The target is an ArsR/SmtB family transcription factor from Ahrensia.

Target sequence: MLSVQREEIEILKSRADEVAGILSLMANSKRLLILCFLADGEASVGKIQDTLGIGQSSLSQHLTKLREGNVVATRRDAQTIYYRLADERIVAMMNALCDTFVKGG

Starting binder sequence: SIEEEIEFLERIAKALEKLMKEFKEAFKELKEMLKKEENSKNPNKKKIKIIKRLIKVIKEILKILGKEYKKTKKEIKKLKKKQ

Co-folded model of the target and the binder:
């Protein structure tokens, strides 16, 4: 029988909500495509659009959601905005997902 | 307390159910995208490779979520018998 102190329960609830939020951002076909593409490195909006064939308005909406959720981050180089996976944890998560297929191949 | 454990597990079960629904929809959409791209005039091979990888990943995610959902529901039922 699992028994958890009250303080530990509140910490687990907060972490569970955060993780569920990240997973819900990932649980979308177009956002998964974007994240999988960015796992290979950063890319401009134009490069993402050209490779994945996602409409400009839809791509902008999904990138905004990913950025507001801290799953992706931006870098500016002159007139171009580049998107990348936000941090080492997101990169590791996407690589772990991708490595499952590579090991099978 | 038992009541607090039940409340926590029910919250987890609801989150798992919601995630399973969302990933099932993403799985359906990716399969439709794959069919459309494979049948297109000039298929994008990189896009096809990405979609195929994601379909396999989602299958594994759904297996894990389903297992955890069943386990969570079983534990809730067990705890409710003790009340």
């Amino acid at each position: 029988m699992l028994s958890v102190q009250r303080e530990e329960i509140e910490i687990l609830k907060s972490r569970a909500d955060e993780v569920a939020g990240i997973l819900s951002l990932m649980a979308n076909s177009k956002r998964l495509l974007i994240l999988c593409f960015l796992a290979d490195g950063e890319a401009s909006v134009g490069k993402i659009q050209d490779t994945l064939g996602i409409g400009q308005s839809s791509l902008s909406q999904h990138l905004t959601k990913l950025r507001e959720g801290n799953v992706v981050a931006t870098r500016r180089d002159a007139q171009t905005i580049y998107y990348r996976l936000a941090d080492e944890r997101i990169v590791a998560m996407m690589n772990a997902l991708c490595d499952t297929f590579v090991k099978g191949g | 307390s038992i009541e607090e454990e039940i409340e926590f597990l029910e919250r987890i079960a609801k989150a798992l159910e919601k995630l399973m629904k969302e990933f099932k929809e993403a799985f359906k959409e990716l399969k439709e995208m794959l069919k459309k791209e494979e049948n297109s005039k000039n298929p994008n091979k990189k896009k096809i490779k990405i979609i195929k990888r994601l379909i396999k990943v989602i299958k594994e995610i759904l297996k894990i979520l389903g297992k955890e959902y069943k386990k969570t529901k079983k534990e809730i039922k067990k705890l409710k018998k003790k009340q």

All structures and binding effects here are model predictions, and experiments might show something different.

What happens when the binder changes from L to D at position 19, in its first helix, where the leucine rests against the target's L23?

Prediction: Binding is expected to stay about the same, and the starting design remains the current lead. D19 only grazes the target's L23, S24 and A27, and the salt bridge from binder R11 to target D17 disappears. New contacts from the binder's F23 and A26 may compensate.

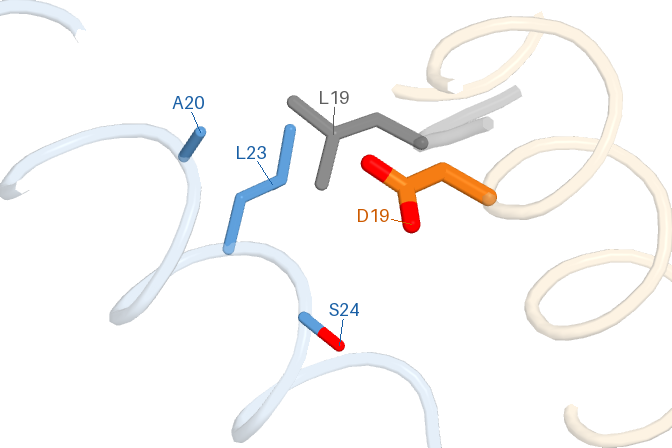
L to D at position 19 near target A20, L23 and S24, with the old side chain gray, the new one orange and target residues blue. Throughout, dashed lines are the polar contacts of just the one model drawn; the discussion ignores those that don't recur across predictions.

How does the binder fare with R to K at position 11 and E to T at position 29? R11 forms a salt bridge with target D17 but lies near the like-charged K13, while E29 hydrogen-bonds to target S29.

Prediction: The pair is disfavored by the calculation and is dropped. The variant has no reliable placement on the target. Threonine may be too short to reach S29, but the effects of the two swaps cannot be separated.

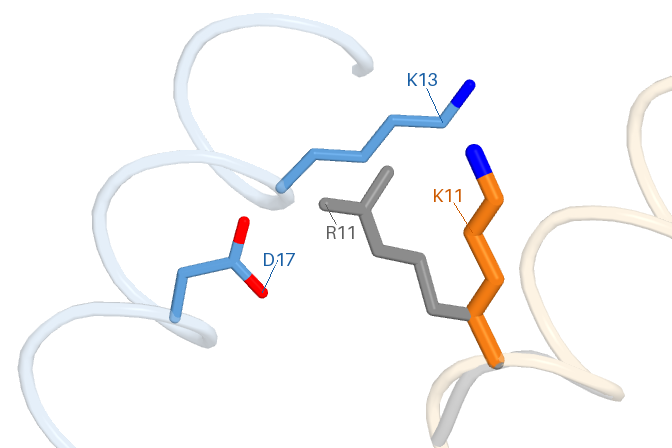
R to K at position 11, laid onto the earlier design's pose, with target K13 and D17.

What follows from A to L at position 26, R to M at position 53 and L to A at position 79? The binder's A26 sits against target N28, R53 in the second helix meets target C36 and C98, and L79 has no consistent contact.

Prediction: These swaps are predicted to diminish binding and are set aside. No dependable bound arrangement emerges. Leucine might crowd a space suited to alanine, though any of the swaps could be responsible.

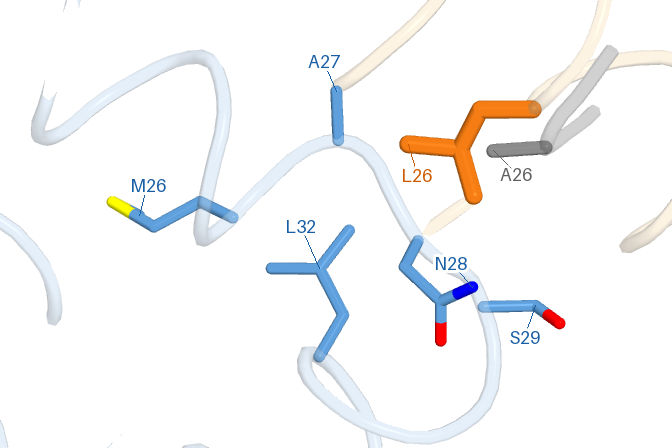
A to L at position 26, with target M26, A27, N28, S29 and L32.

What does V to F at position 57 do, where the binder's valine lies against the target's L97 and F101?

Prediction: The swap is predicted to boost binding, and this variant becomes the current lead. F57 keeps both partners and also reaches target M26. The larger aromatic side chain probably fills this hydrophobic patch more completely, outweighing the contacts lost by the binder's K46 and I50.

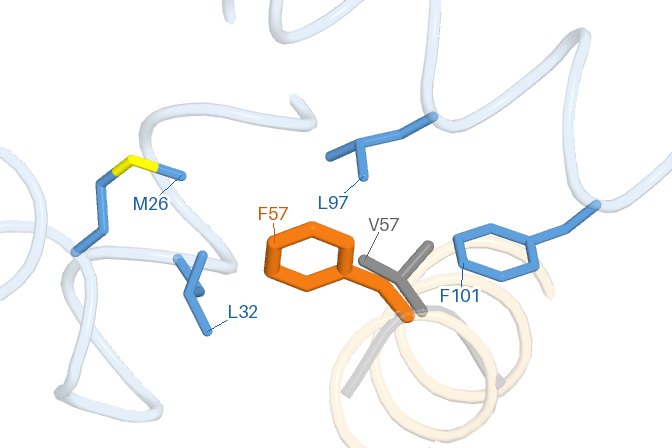
V to F at position 57, with target M26, L32, L97 and F101.

What about combining R to L at position 11, I to R at position 50 and F to M at position 57? In the current lead, R11 only brushes target K13, I50 contacts target C36 and F37, and F57 meets target M26, L97 and F101.

Prediction: The calculation strongly disfavors this variant, which is discarded. It cannot be positioned on the target with confidence. Putting a charge against a nonpolar surface and removing the aromatic ring are both plausible costs, but neither is tested alone.

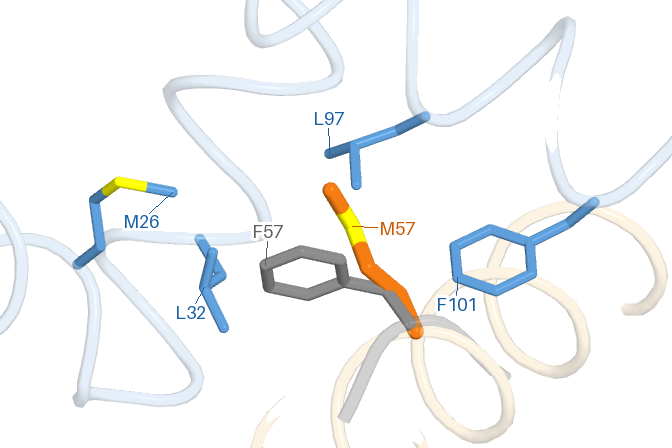
F to M at position 57, laid onto the earlier design's pose, with target M26, L32, L97 and F101.

How does the binder respond to R to D at position 11 with K to L at position 47? R11 skims target K13, while K47 lies against target L52 and hydrogen-bonds to its backbone.

Prediction: Together the swaps are predicted to be beneficial, and both enter the current lead. D11 has no lasting target contact, and L47 stays against L52 without the hydrogen bond. Binder F8 gains target L12, and F57 gains target L32. Removing a positive charge near K13 may help, as may pairing leucine with leucine, but the credit cannot be divided.

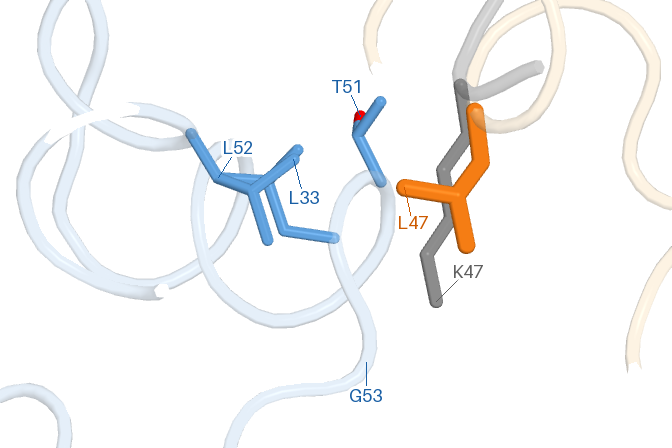
K to L at position 47, with target L33, T51, L52 and G53.

Does reversing a charge matter, with K to D at position 56, where the binder's lysine lightly touches target F101?

Prediction: The swap is predicted to be neutral, so K56 stays. Aspartate makes similarly faint contact with F101, which suggests that charge matters little at this edge of the interface.

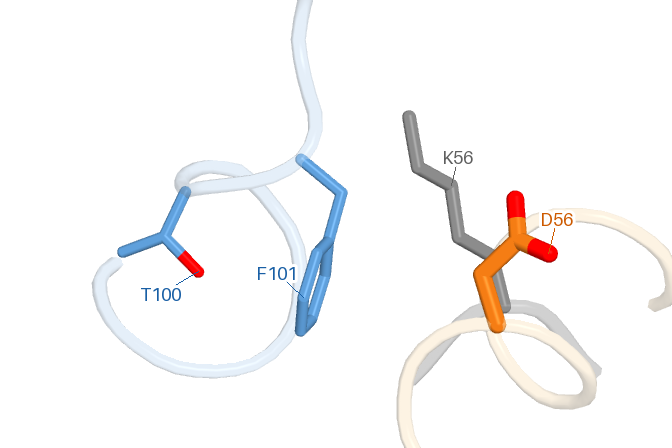
K to D at position 56, with target T100 and F101.

What is the effect of I to D at position 51, where the binder's isoleucine just reaches target L33?

Prediction: Aspartate is predicted to diminish binding and is not kept. It also just reaches L33, so the contacts do not explain the difference. Isoleucine may support the binder's own fold, and aspartate is comparatively poor at sustaining a helix.

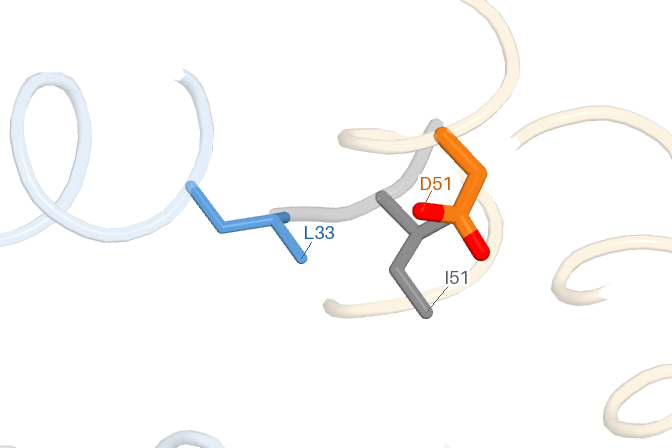
I to D at position 51, with target L33.

What happens at the binder's tip with S to A at position 1, where serine grazes target Q5?

Prediction: The calculation shows no real preference, and the current lead stands. Alanine makes no regular contact, and binder F57 loses its contact with target L32. The terminal side chain appears to contribute little.

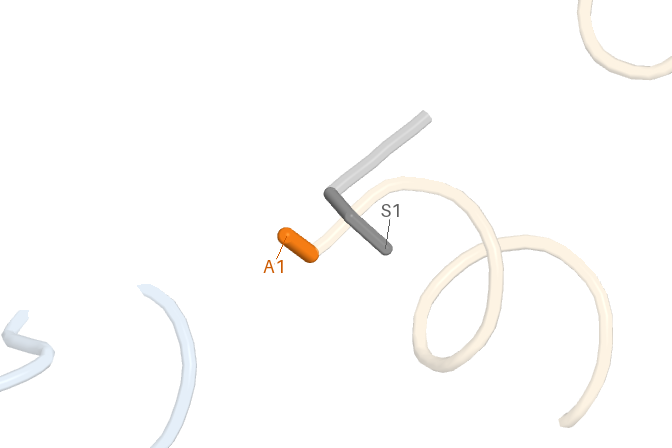
S to A at position 1, with no target residue close enough to be drawn.

How does the first helix take E to V at position 5, I to L at position 12 and A to I at position 15? The binder's E5 brushes target Q5, while I12 and A15 have no consistent target partners.

Prediction: This combination is predicted to boost binding greatly and becomes the current lead. V5 lightly touches the target's M1, L2 and I9, I15 grazes its D17 and A20, and L12 still has no regular partner. Farther away, binder F57 gains target M93. Added nonpolar surface may seat the helix better, but such light contacts do not fully explain the gain, and no swap is isolated.

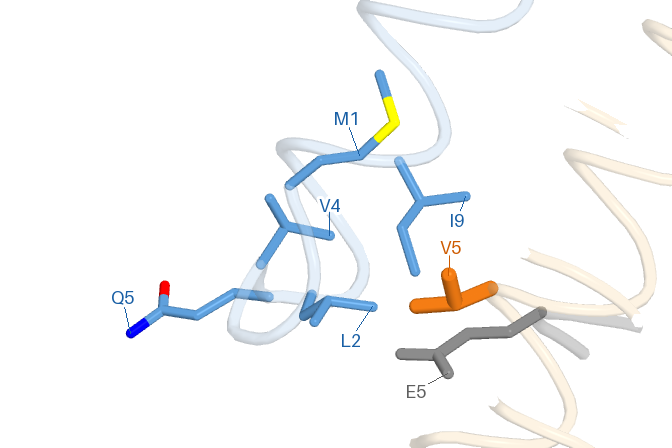
E to V at position 5, with target M1, L2, V4, Q5 and I9.

What comes of I to V at position 51, shortening the binder side chain that skims target L33?

Prediction: The swap is predicted to be deleterious, so isoleucine remains. Valine still skims L33, but binder F57 loses target M93. Since both valine and aspartate fare worse here, the full bulk of isoleucine may help hold the second helix in position.

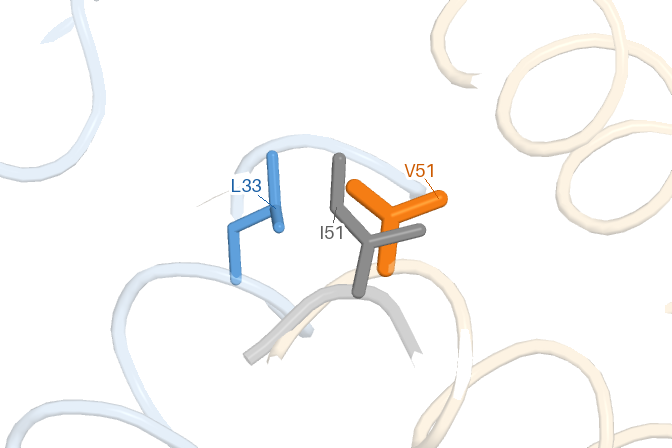
I to V at position 51, with target L33.

How does R to I at position 53 turn out? In the current lead, this arginine lies against the target's C98 and T100 and hydrogen-bonds to T100.

Prediction: Isoleucine is favored by the calculation and joins the current lead. It gives up those contacts and settles against target V102. A compact nonpolar side chain probably suits that valine better than a long, charged one. The earlier methionine here came with other swaps, so it does not test this idea.

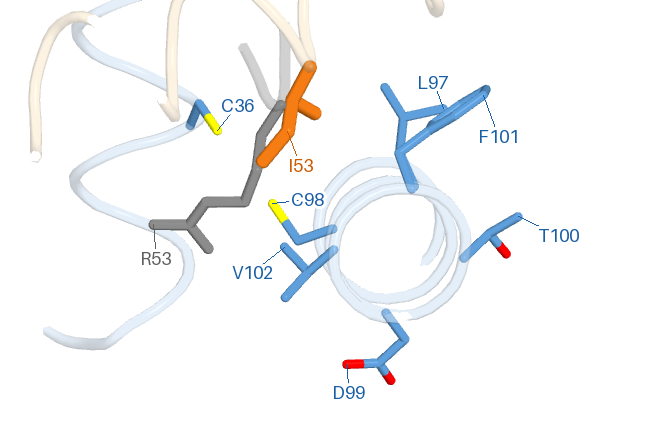
R to I at position 53, with target C36 and residues L97 through V102.

What does E to D at position 4 change, given that the binder's glutamate forms a salt bridge with target R6?

Prediction: Computed binding is essentially unchanged, and E4 is retained. The shorter aspartate still forms the salt bridge, so either acid seems able to reach the flexible arginine.

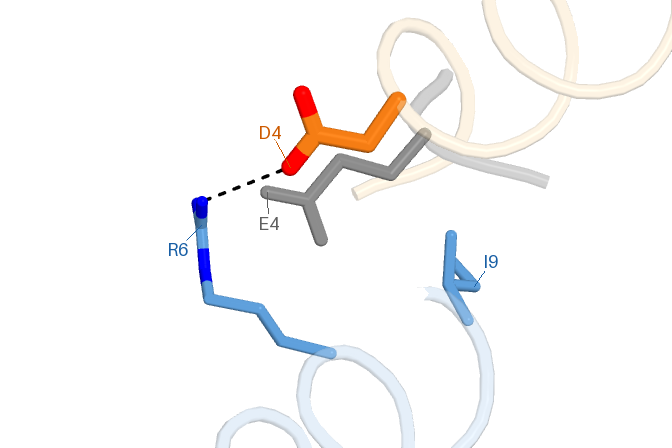
E to D at position 4, with target R6 and I9.

What if the binder loses a side chain through D to G at position 11, where aspartate makes only glancing contact with target K13?

Prediction: A neutral effect is predicted, and the current lead keeps D11. Glycine has no persistent target contact. The acid therefore seems dispensable, which argues against attraction to K13 as the source of the earlier gain.

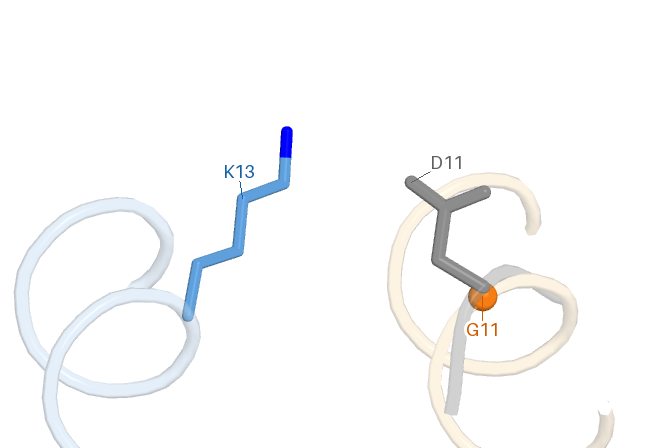
D to G at position 11, with target K13.

What results from E to I at position 22 together with K to R at position 82? The binder's E22 hydrogen-bonds to target S24, while K82 has no regular contact with the target.

Prediction: Binding is predicted to diminish sharply, and neither swap is adopted. The calculation finds no convincing bound position. Isoleucine cannot hydrogen-bond to the serine, making it the likelier cause, although the conservative swap at 82 is not ruled out.

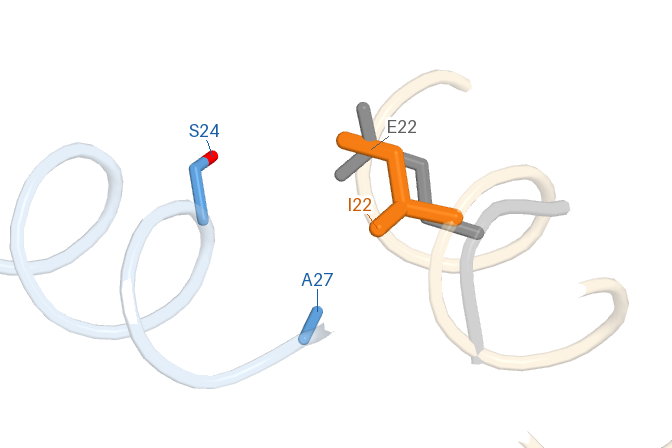
E to I at position 22, with target S24 and A27.

How does I to N at position 58 play out, where the binder's isoleucine rests against target L32?

Prediction: The calculation disfavors asparagine, leaving the current lead in place. N58 only brushes L32, and the binder's L30, K46 and L47 lose contact with the target's L33, T51 and L52, respectively. The cost may come from this wider loosening.

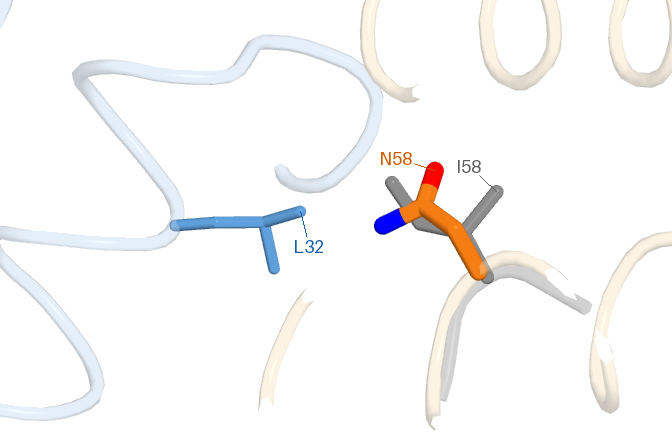
I to N at position 58, with target L32.

What happens with E to T at position 4, which replaces the binder's salt-bridge partner for target R6?

Prediction: The swap is predicted to be neutral and is not carried forward. T4 loses the bridge and grazes target I9, while binder A26 gains target S29. The bridge appears to be optional, perhaps because water competes well for charges at an interface's edge.

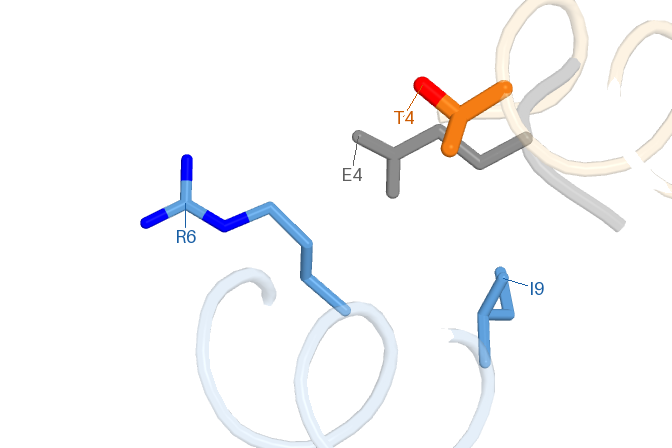
E to T at position 4, with target R6 and I9.

And what of I to E at position 58, putting an acid where the binder's isoleucine meets target L32?

Prediction: Modelled binding holds about level, and I58 stays. Glutamate makes no sustained target contact, and binder F57 loses target M26. However, the binder's V5, F27 and I50 gain the target's I9, L32 and F37, respectively. These may compensate in a way not seen with asparagine, so position 58 need not be strictly hydrophobic.

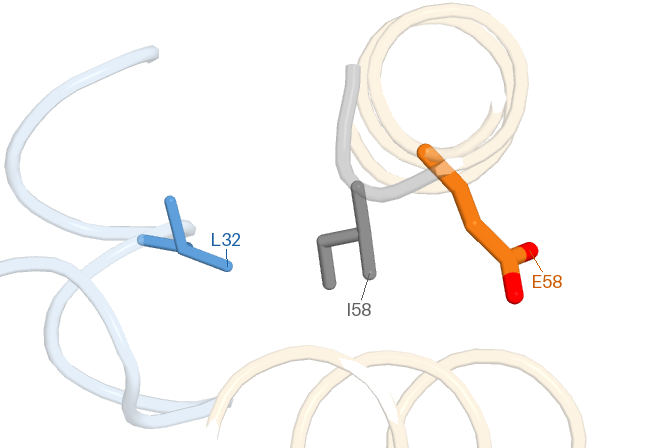
I to E at position 58, with target L32.

The best design overall is the lead formed by R to I at position 53. It carries V5, D11, L12, I15, L47, I53 and F57, has a confidently modelled interface, and is predicted to bind far better than the starting design.

Final binder sequence: SIEEVIEFLEDLAKILEKLMKEFKEAFKELKEMLKKEENSKNPNKKLIKIIKILIKFIKEILKILGKEYKKTKKEIKKLKKKQ

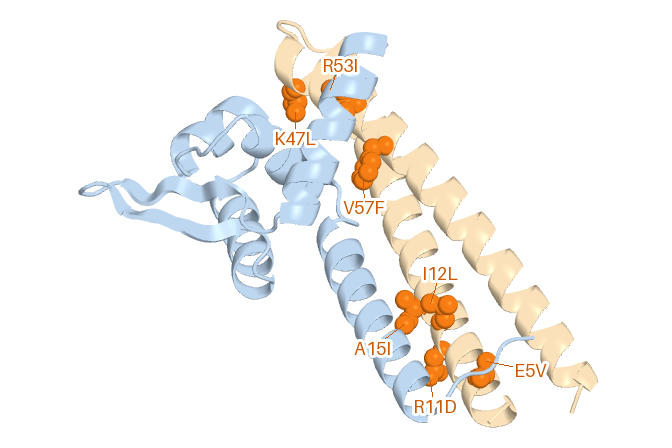
The final complex, with the target pale blue, the binder pale orange and side chains that differ from the start as orange spheres.

For this target, the predictions favor a largely nonpolar face spread over both binder helices. The clearest preferences are an aromatic F57, lying among the target's M26, L32, M93, M94 and L97, and a nonpolar I53 against target V102. The binder's L30, M33, L47, I50 and L54 cover the target surface around L33. In the first helix, F8 meets target I9, L12 and K13, and F23 meets target L23, M26 and A27. The group V5, L12 and I15 is favored as a set.

The hydrogen bonds from binder E22 to target S24 and from binder E29 to target S29 look worth preserving, as does the small A26, though each is changed only alongside other positions. The predictions argue against shrinking or charging I51, against asparagine at 58 and, less certainly, against arginine at 50. Binder positions 1, 4, 11, 19 and 56 tolerate the single swaps tried, and the salt bridges appear to matter less than a close nonpolar fit.